User: What chemical problem does this site on the HMA domain-containing protein from Thiohalomonas denitrificans pose for an antibody Fv?

Target: MVESVSRGFRLREVNDSAIGVAQSLPGVLAARNAGAGKLKVTYDIAETDYRTLQEALRRHGYPGPTGRLQRLRDSWYQFQDENRRANLEHKPACCSKPPPGASRRK

Starting Fv: VH: EVQLVESGGGLVQPKGSLKLSCAASGFTFSDHVMNWVRQAPGKGLEWVARILIKKHNYATYYADSVKDRFTISRDDSQSMLYLQMNNLKTEDTAMYYCVRNPVDEESGNPIEFMDYWGQGTLVTVSA VL: DIQMTQSTSSLSASLGDRVTISCRASQDIDDDLNWYQQKPDGTVKVLIYYADKLYSGVPSRFSGSGSGTDYSLTISNLEQEDIATYFCQQEQQTPLTFGGGTKLEIK

Computed backbone of the complex, before any changes:
Amino acid sequence: MVESVSRGFRLREVNDSAIGVAQSLPGVLAARNAGAGKLKVTYDIAETDYRTLQEALRRHGYPGPTGRLQRLRDSWYQFQDENRRANLEHKPACCSKPPPGASRRK
Amino acid sequence: EVQLVESGGGLVQPKGSLKLSCAASGFTFSDHVMNWVRQAPGKGLEWVARILIKKHNYATYYADSVKDRFTISRDDSQSMLYLQMNNLKTEDTAMYYCVRNPVDEESGNPIEFMDYWGQGTLVTVSA
Amino acid sequence: DIQMTQSTSSLSASLGDRVTISCRASQDIDDDLNWYQQKPDGTVKVLIYYADKLYSGVPSRFSGSGSGTDYSLTISNLEQEDIATYFCQQEQQTPLTFGGGTKLEIK
């Protein structure tokens, strides 16, 4: 089961190089300049998450701003990604391959 | 000119199967993310499935209501989009639209909205 | 899943009027909001993408606005061809979801 999400990454500078870096990162499906210092990235939440991508961008020379509001937004996005990933892990597999185990219902 | 022509709709019984096709022309099909969207009679629009391009290994995404029953696929060499529908239910009765995402002309990257819609093909699931 | 709500299902206005159609998301969608027009014959076209960007060839009397959870489509100087049902749709996450639609009629 695969799910994707688009989130804005606030960066000090968004240019073609930043877009290219984001597009090369594992789990990234699309990246675009959304204006006003925002890089919009679409990614597979089973393969990566907000903080993993944020750190990768920072390591490649694209840090974001700091501050209390930014940290709250970062934490909220990461919380949502973790919650969505956790829900994927708890949903049963589809009918063609019933869940393994001693107790089954069909 | 861009054209998306759906076919393969029809009357089918519950638990049956049907395969929809969409023939694309007038653009470079392999560069575009593709979707299926449906509309039950007298109801609103419901996104069904999306398939990405070769660069992203043709990754697929589905609405919860069709997951594990429907399979979206594409043949870039023939410019064809498909929807295999298995274990059909009466609530799957709808007009099914083939829908394209645009591509940014400067970068060549897919853009995430649905810009061209076909005329639709009707699927009726009735006992 | 993100639920999209268009609280007005039907709207009546006169030629030349300005109308505003509202759309609310069940969570912040960060401007990943598109607007579509479905004509009575079933034909669907995109009008606005990313909340406020006008698609090529769409008349400038259409505009989009909003942020966070609350978005609007504004149609100024209504014309007869604007008789249609208008849908908002969120692109922030799968499953992609549409609002229930707002049917616009001209008196």

Model: It combines exposed strand backbone, which needs precisely placed hydrogen-bond partners, with positive charges and a small hydrophobic patch. Every structure and outcome here is computed by prediction, not measured. H: and L: mark the antibody's heavy and light chains, each numbered sequentially; unprefixed residues are the target's.

User: What does changing H:His56 to Gly do?

Model: This CDR-H2 histidine rests against Leu29 and hydrogen-bonds to its backbone. Removing it is expected to hurt. Glycine keeps no stable contact and the pose shifts, suggesting a lost anchor.

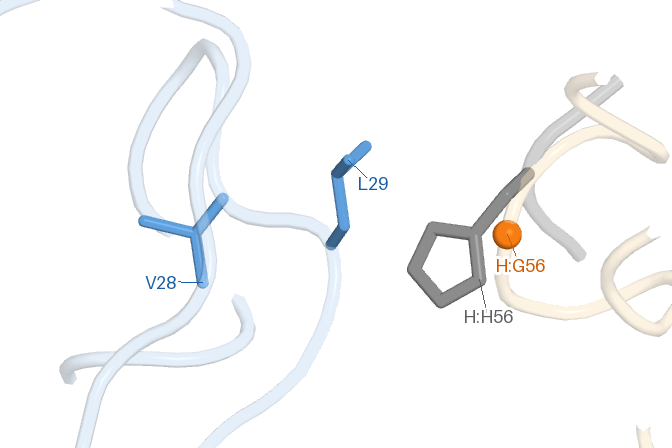
H:His56 to Gly near Val28 and Leu29, with the old side chain gray, the new residue orange and the target blue. Each close-up shows one of several predicted models, with close polar atoms joined by dashes; the text counts only contacts that most of the models share.

User: What about L:Tyr50 to Asn with L:Gln92 to Asn?

Model: The CDR-L2 tyrosine lies against Arg32, and the CDR-L3 glutamine pairs backbones with Ser6. Expected affinity is about unchanged. In a shifted pose, L:Asn50 hydrogen-bonds to Arg32 and L:Asn92 adds a bond to Ser6's backbone, perhaps offsetting the lost ring.

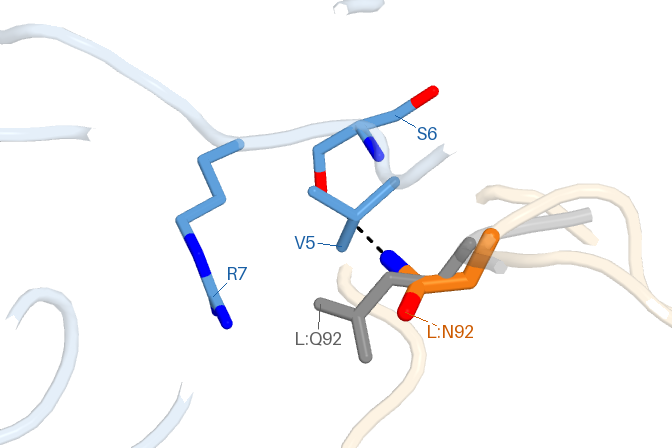
L:Gln92 to Asn beside Val5, Ser6 and Arg7.

User: And H:Asn109 to Ser with L:Thr94 to Asn?

Model: H:Asn109, in CDR-H3, grazes Gln23; L:Thr94, in CDR-L3, hydrogen-bonds with Ser4 and Arg84. The pair is expected to enhance affinity and becomes the current lead. The pose shifts, with H:Ser109 bonding to Ala31's backbone and H:Ser107's backbone to Gln23. L:Asn94 meets Glu3 and still bonds to Ser4 and Arg84. Better anchoring of CDR-H3 is plausible, but this candidate cannot separate the changes.

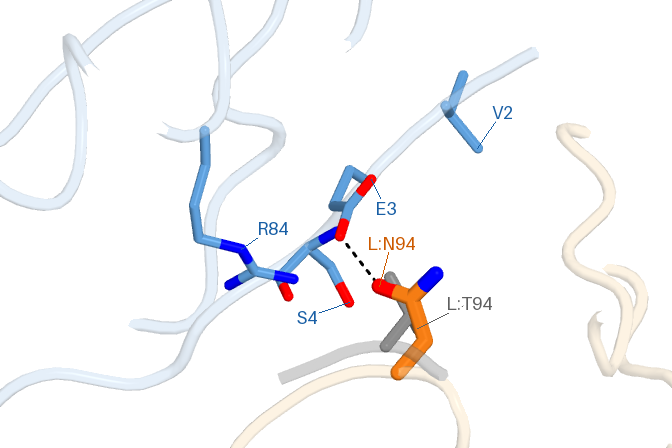
L:Thr94 to Asn among Val2, Glu3, Ser4 and Arg84.

User: Suppose H:His56 goes to Gly and H:Ser109 to Asn.

Model: They currently touch Leu29 and Ala31's backbone, respectively. This is expected to hurt badly. No reliable pose emerges, possibly because both anchors go at once.

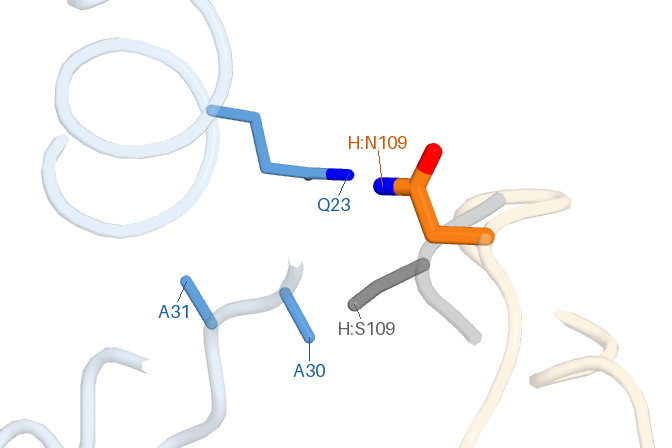
H:Ser109 to Asn, overlaid on the earlier pose near Gln23, Ala30 and Ala31.

User: How does H:Ser107 to Asn fare?

Model: The serine's backbone bonds to Gln23. Asparagine is expected to help, and is carried forward. It keeps that bond and reaches Ile19, probably seating the loop more snugly against the helix. L:Gln92's side chain also gains a bond to Ser6's backbone.

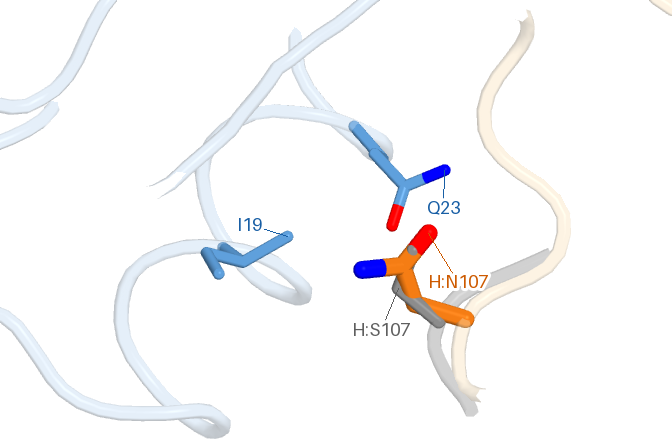
H:Ser107 to Asn beside Ile19 and Gln23.

User: And H:Ser109 to Asn alone?

Model: Here the serine bonds to Ala31's backbone. A large drop in affinity is expected. Asparagine bonds to Gln23 instead, while H:Asn107 loses its Gln23 bond and L:Gln92 its side-chain bond. The short hydroxyl seems to position the loop as the longer amide cannot.

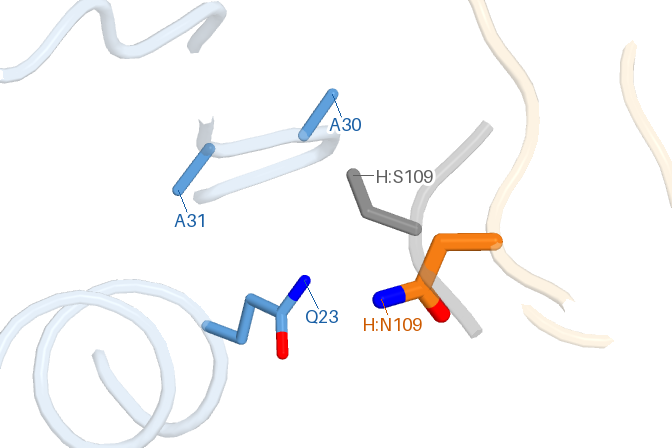
H:Ser109 to Asn near Gln23, Ala30 and Ala31.

User: What of L:Tyr50 to Leu with L:Asn94 to Val?

Model: The tyrosine now both touches and hydrogen-bonds to Arg32; the asparagine bonds with Ser4 and Arg84. Together the changes are expected to reduce affinity sharply. Leucine contacts Arg32 and Ala34 without bonding, and valine loses the Ser4 bonds. Despite a new L:Asp31 salt bridge to Lys38, L:Asp32's bridge to Arg32 and H:Asn107's Gln23 bond disappear. These polar surroundings probably suit hydrocarbon poorly, though neither change is isolated.

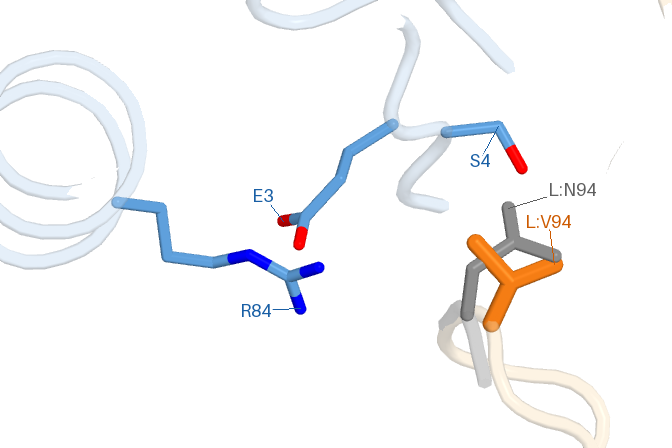
L:Asn94 to Val near Glu3, Ser4 and Arg84.

User: Does H:Pro110 to Thr matter?

Model: This CDR-H3 proline sits against Ala30. The change is expected to make little difference, so the current lead stays. Threonine only brushes Ala30, suggesting that close contact there is dispensable.

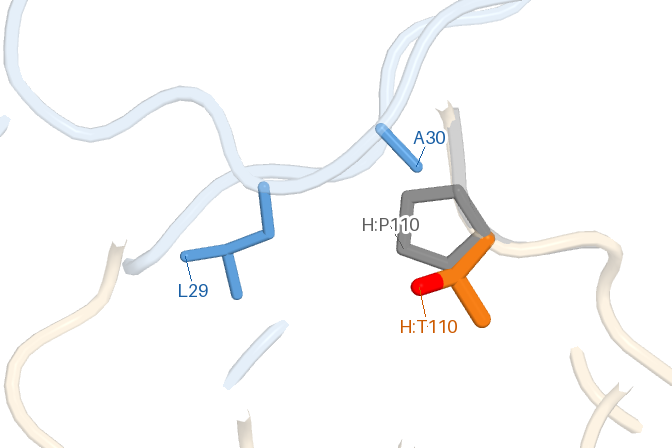
H:Pro110 to Thr beside Leu29 and Ala30.

User: What about H:Gly108 to Ser?

Model: The glycine, also in CDR-H3, scarcely reaches Gln23. Serine is expected to hurt. It makes no more contact, and L:Gln92's side-chain bond to Ser6 goes. Local contacts don't explain this; the loop may need glycine's backbone freedom.

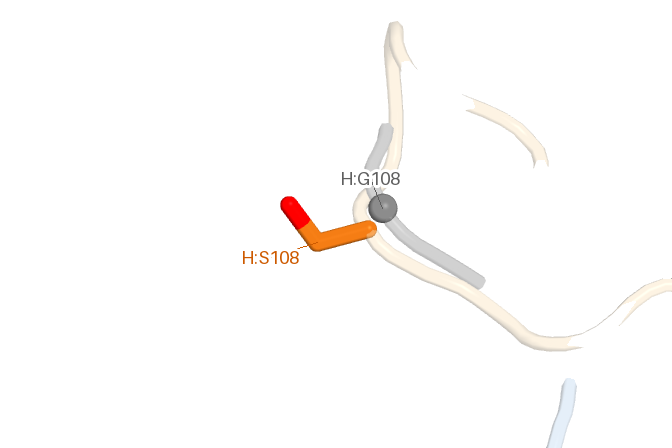
Close-up of H:Gly108 to Ser.

User: And H:Ser109 to Tyr?

Model: Replacing Ala31's hydrogen-bond partner with this ring is expected to reduce affinity greatly. Tyrosine lies against Ile19, Gly20 and Gln23, but the Ala31 bond goes, as do H:Asn107's Gln23 bond and L:Gln92's side-chain bond. As with asparagine, extra size apparently unseats the loop.

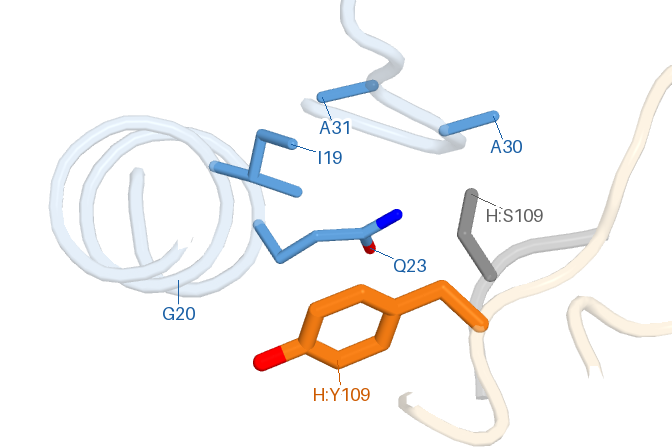
H:Ser109 to Tyr among Ile19, Gly20, Gln23, Ala30 and Ala31.

User: What happens with H:His56 to Leu and L:Gln92 to Ile?

Model: The old residues bond to the backbones of Leu29 and Ser6, respectively. This candidate is expected to hurt severely. The antibody adopts a different pose, with leucine against Trp76, Phe79 and Pro99, and isoleucine skimming Arg104. Neither side chain can hydrogen-bond, which may undermine the original placement.

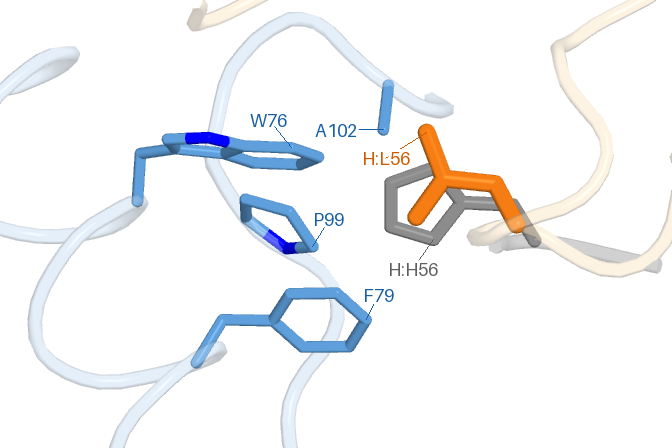
H:His56 to Leu near Trp76, Phe79, Pro99 and Ala102, with the old binder overlaid on the new pose.

User: How about H:Gly108 to Glu?

Model: Glycine offers only its faint Gln23 contact. Glutamate is expected to reduce affinity. Its backbone bonds to Gln23, but L:Gln92's side-chain bond is lost again, and the charge finds no partner.

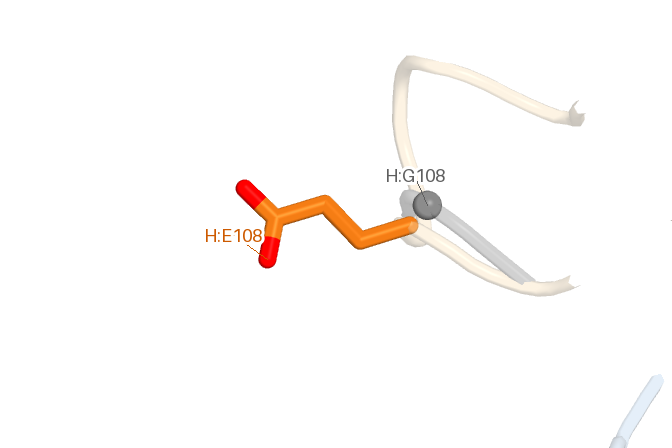
Close-up of H:Gly108 to Glu.

User: And L:Gln92 to Tyr?

Model: Glutamine engages Ser6's backbone through both its own backbone and its side chain. The swap is expected to hurt. Tyrosine keeps the backbone pairing, touches Val5 and bonds to Arg7, yet these gains apparently cannot replace the amide's bond to Ser6.

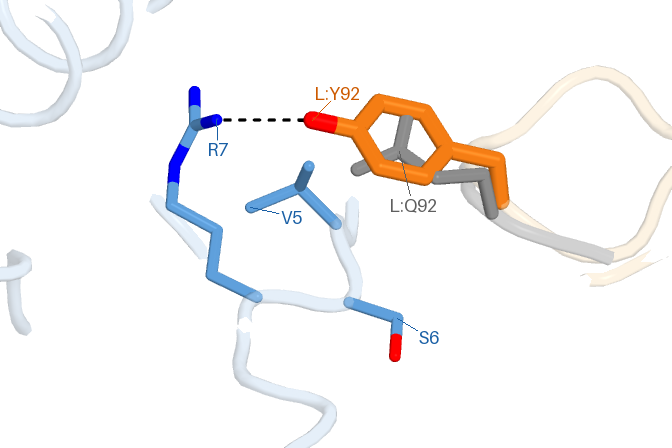
L:Gln92 to Tyr beside Val5, Ser6 and Arg7.

User: What does H:Gly108 to Asn do?

Model: Again the old residue just grazes Gln23, and the change is expected to reduce affinity. Asparagine contacts little, and L:Gln92's side-chain bond vanishes. Different side chains giving the same result point toward loop shape as the cause.

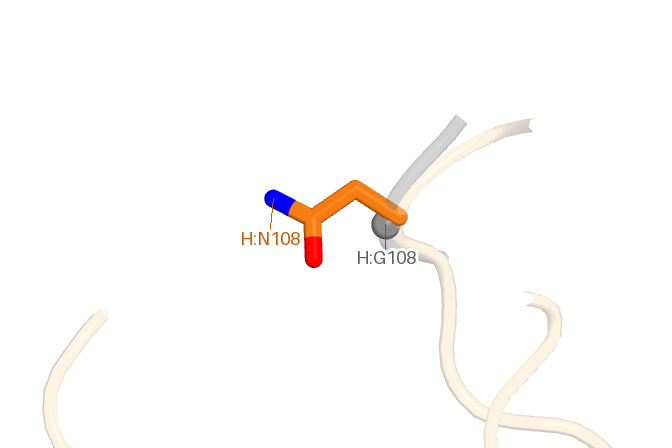
Close-up of H:Gly108 to Asn.

User: What about L:Asn94 back to Thr?

Model: Asparagine bonds to Ser4's backbone and side chain, and through its own backbone to Arg84. Threonine is expected to enhance affinity, making this the current lead. It keeps just the bonds to Ser4's backbone, while H:Tyr61 gains a bond to Asp44 and H:His56 switches its bond from Leu29's backbone to Val28's. Threonine's preference for extended backbone may improve the overall fit.

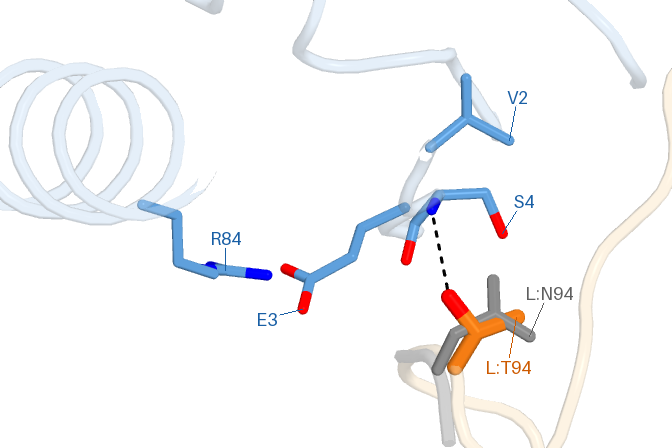
L:Asn94 to Thr among Val2, Glu3, Ser4 and Arg84.

User: And H:His56 to Phe with H:Pro110 to Ile?

Model: Histidine bonds to Val28's backbone and touches Leu29; proline meets Ala30. The combination is expected to hurt. Both replacements lean on Leu29, but the Val28 bond disappears, along with H:Asn107's Ile19 contact and Gln23 bond, and L:Tyr50's Arg32 bond. Hydrophobic contact seems a poor substitute, though either change could be responsible.

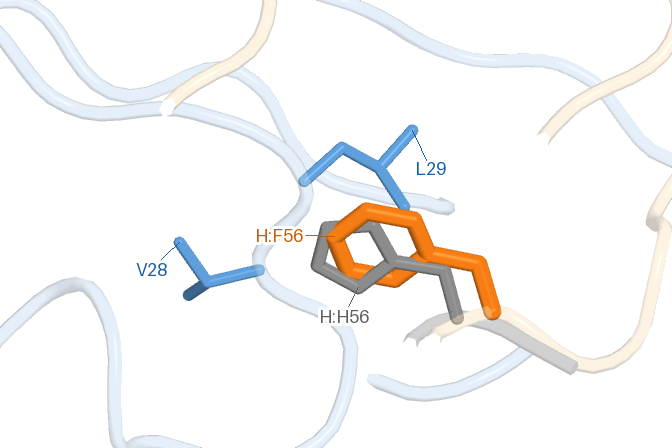
H:His56 to Phe beside Val28 and Leu29.

User: What about H:Pro110 to Arg by itself?

Model: Giving up proline's Ala30 contact for arginine is expected to reduce affinity. Arginine only skims Ser4, Leu29, Ala30 and Thr42, while H:Glu112 stops packing against Thr42 and L:Gln92 loses its side-chain bond. Since threonine is tolerated, bulk or charge is the likely problem.

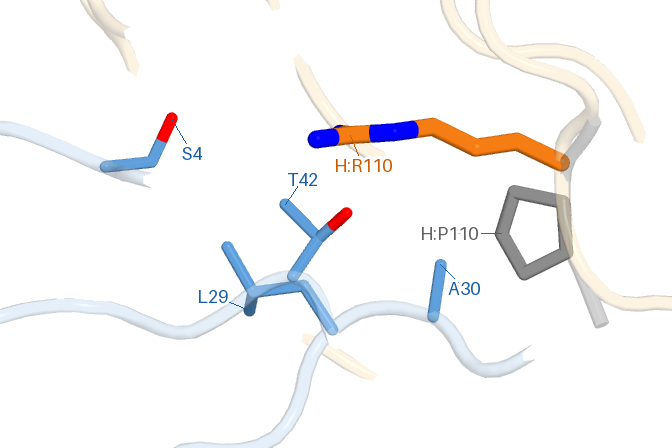
H:Pro110 to Arg near Ser4, Leu29, Ala30 and Thr42.

User: Which design comes out best overall?

Model: The one with H:Ser107 to Asn and H:Asn109 to Ser, and L:Thr94 restored. It is expected to bind far better than the start, with a confidently predicted interface.

Final Fv: VH: EVQLVESGGGLVQPKGSLKLSCAASGFTFSDHVMNWVRQAPGKGLEWVARILIKKHNYATYYADSVKDRFTISRDDSQSMLYLQMNNLKTEDTAMYYCVRNPVDEENGSPIEFMDYWGQGTLVTVSA VL: DIQMTQSTSSLSASLGDRVTISCRASQDIDDDLNWYQQKPDGTVKVLIYYADKLYSGVPSRFSGSGSGTDYSLTISNLEQEDIATYFCQQEQQTPLTFGGGTKLEIK

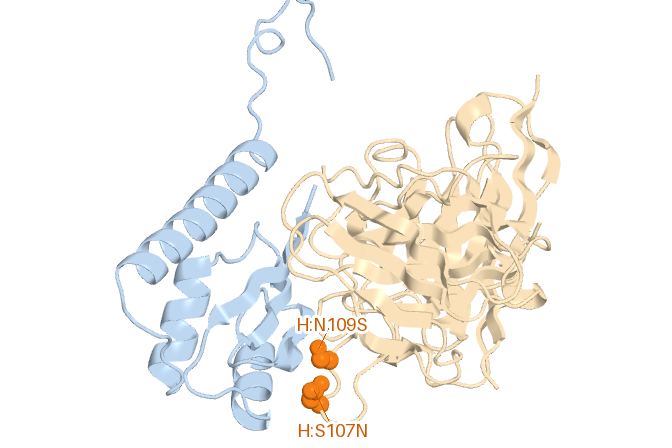
The final complex, with the target pale blue, the binder pale orange and side chains that differ from the start as orange spheres.

User: So what does this target want from a binder?

Model: The predictions favor compact polar side chains that reach its backbone: H:Ser109 for Ala31, H:His56 for Val28, L:Thr94 for Ser4 and an amide at L:92 for Ser6. In CDR-H3, they also favor H:Asn107 against Ile19 and Gln23, glycine at H:108, and proline or threonine at H:110.

The best design retains acidic L:Asp30 and L:Asp32 facing Arg32, Lys38 and Lys40, plus H:Leu52 on Leu29, H:Tyr61 along Val2 to Ser4, H:Glu112 at Thr42 and L:Gln93 at Arg84, though none of these is varied here.

The predictions argue against larger residues at H:108 or H:109, arginine at H:110, stripping H:His56 of its side chain, and trading hydrogen bonds for hydrophobic bulk.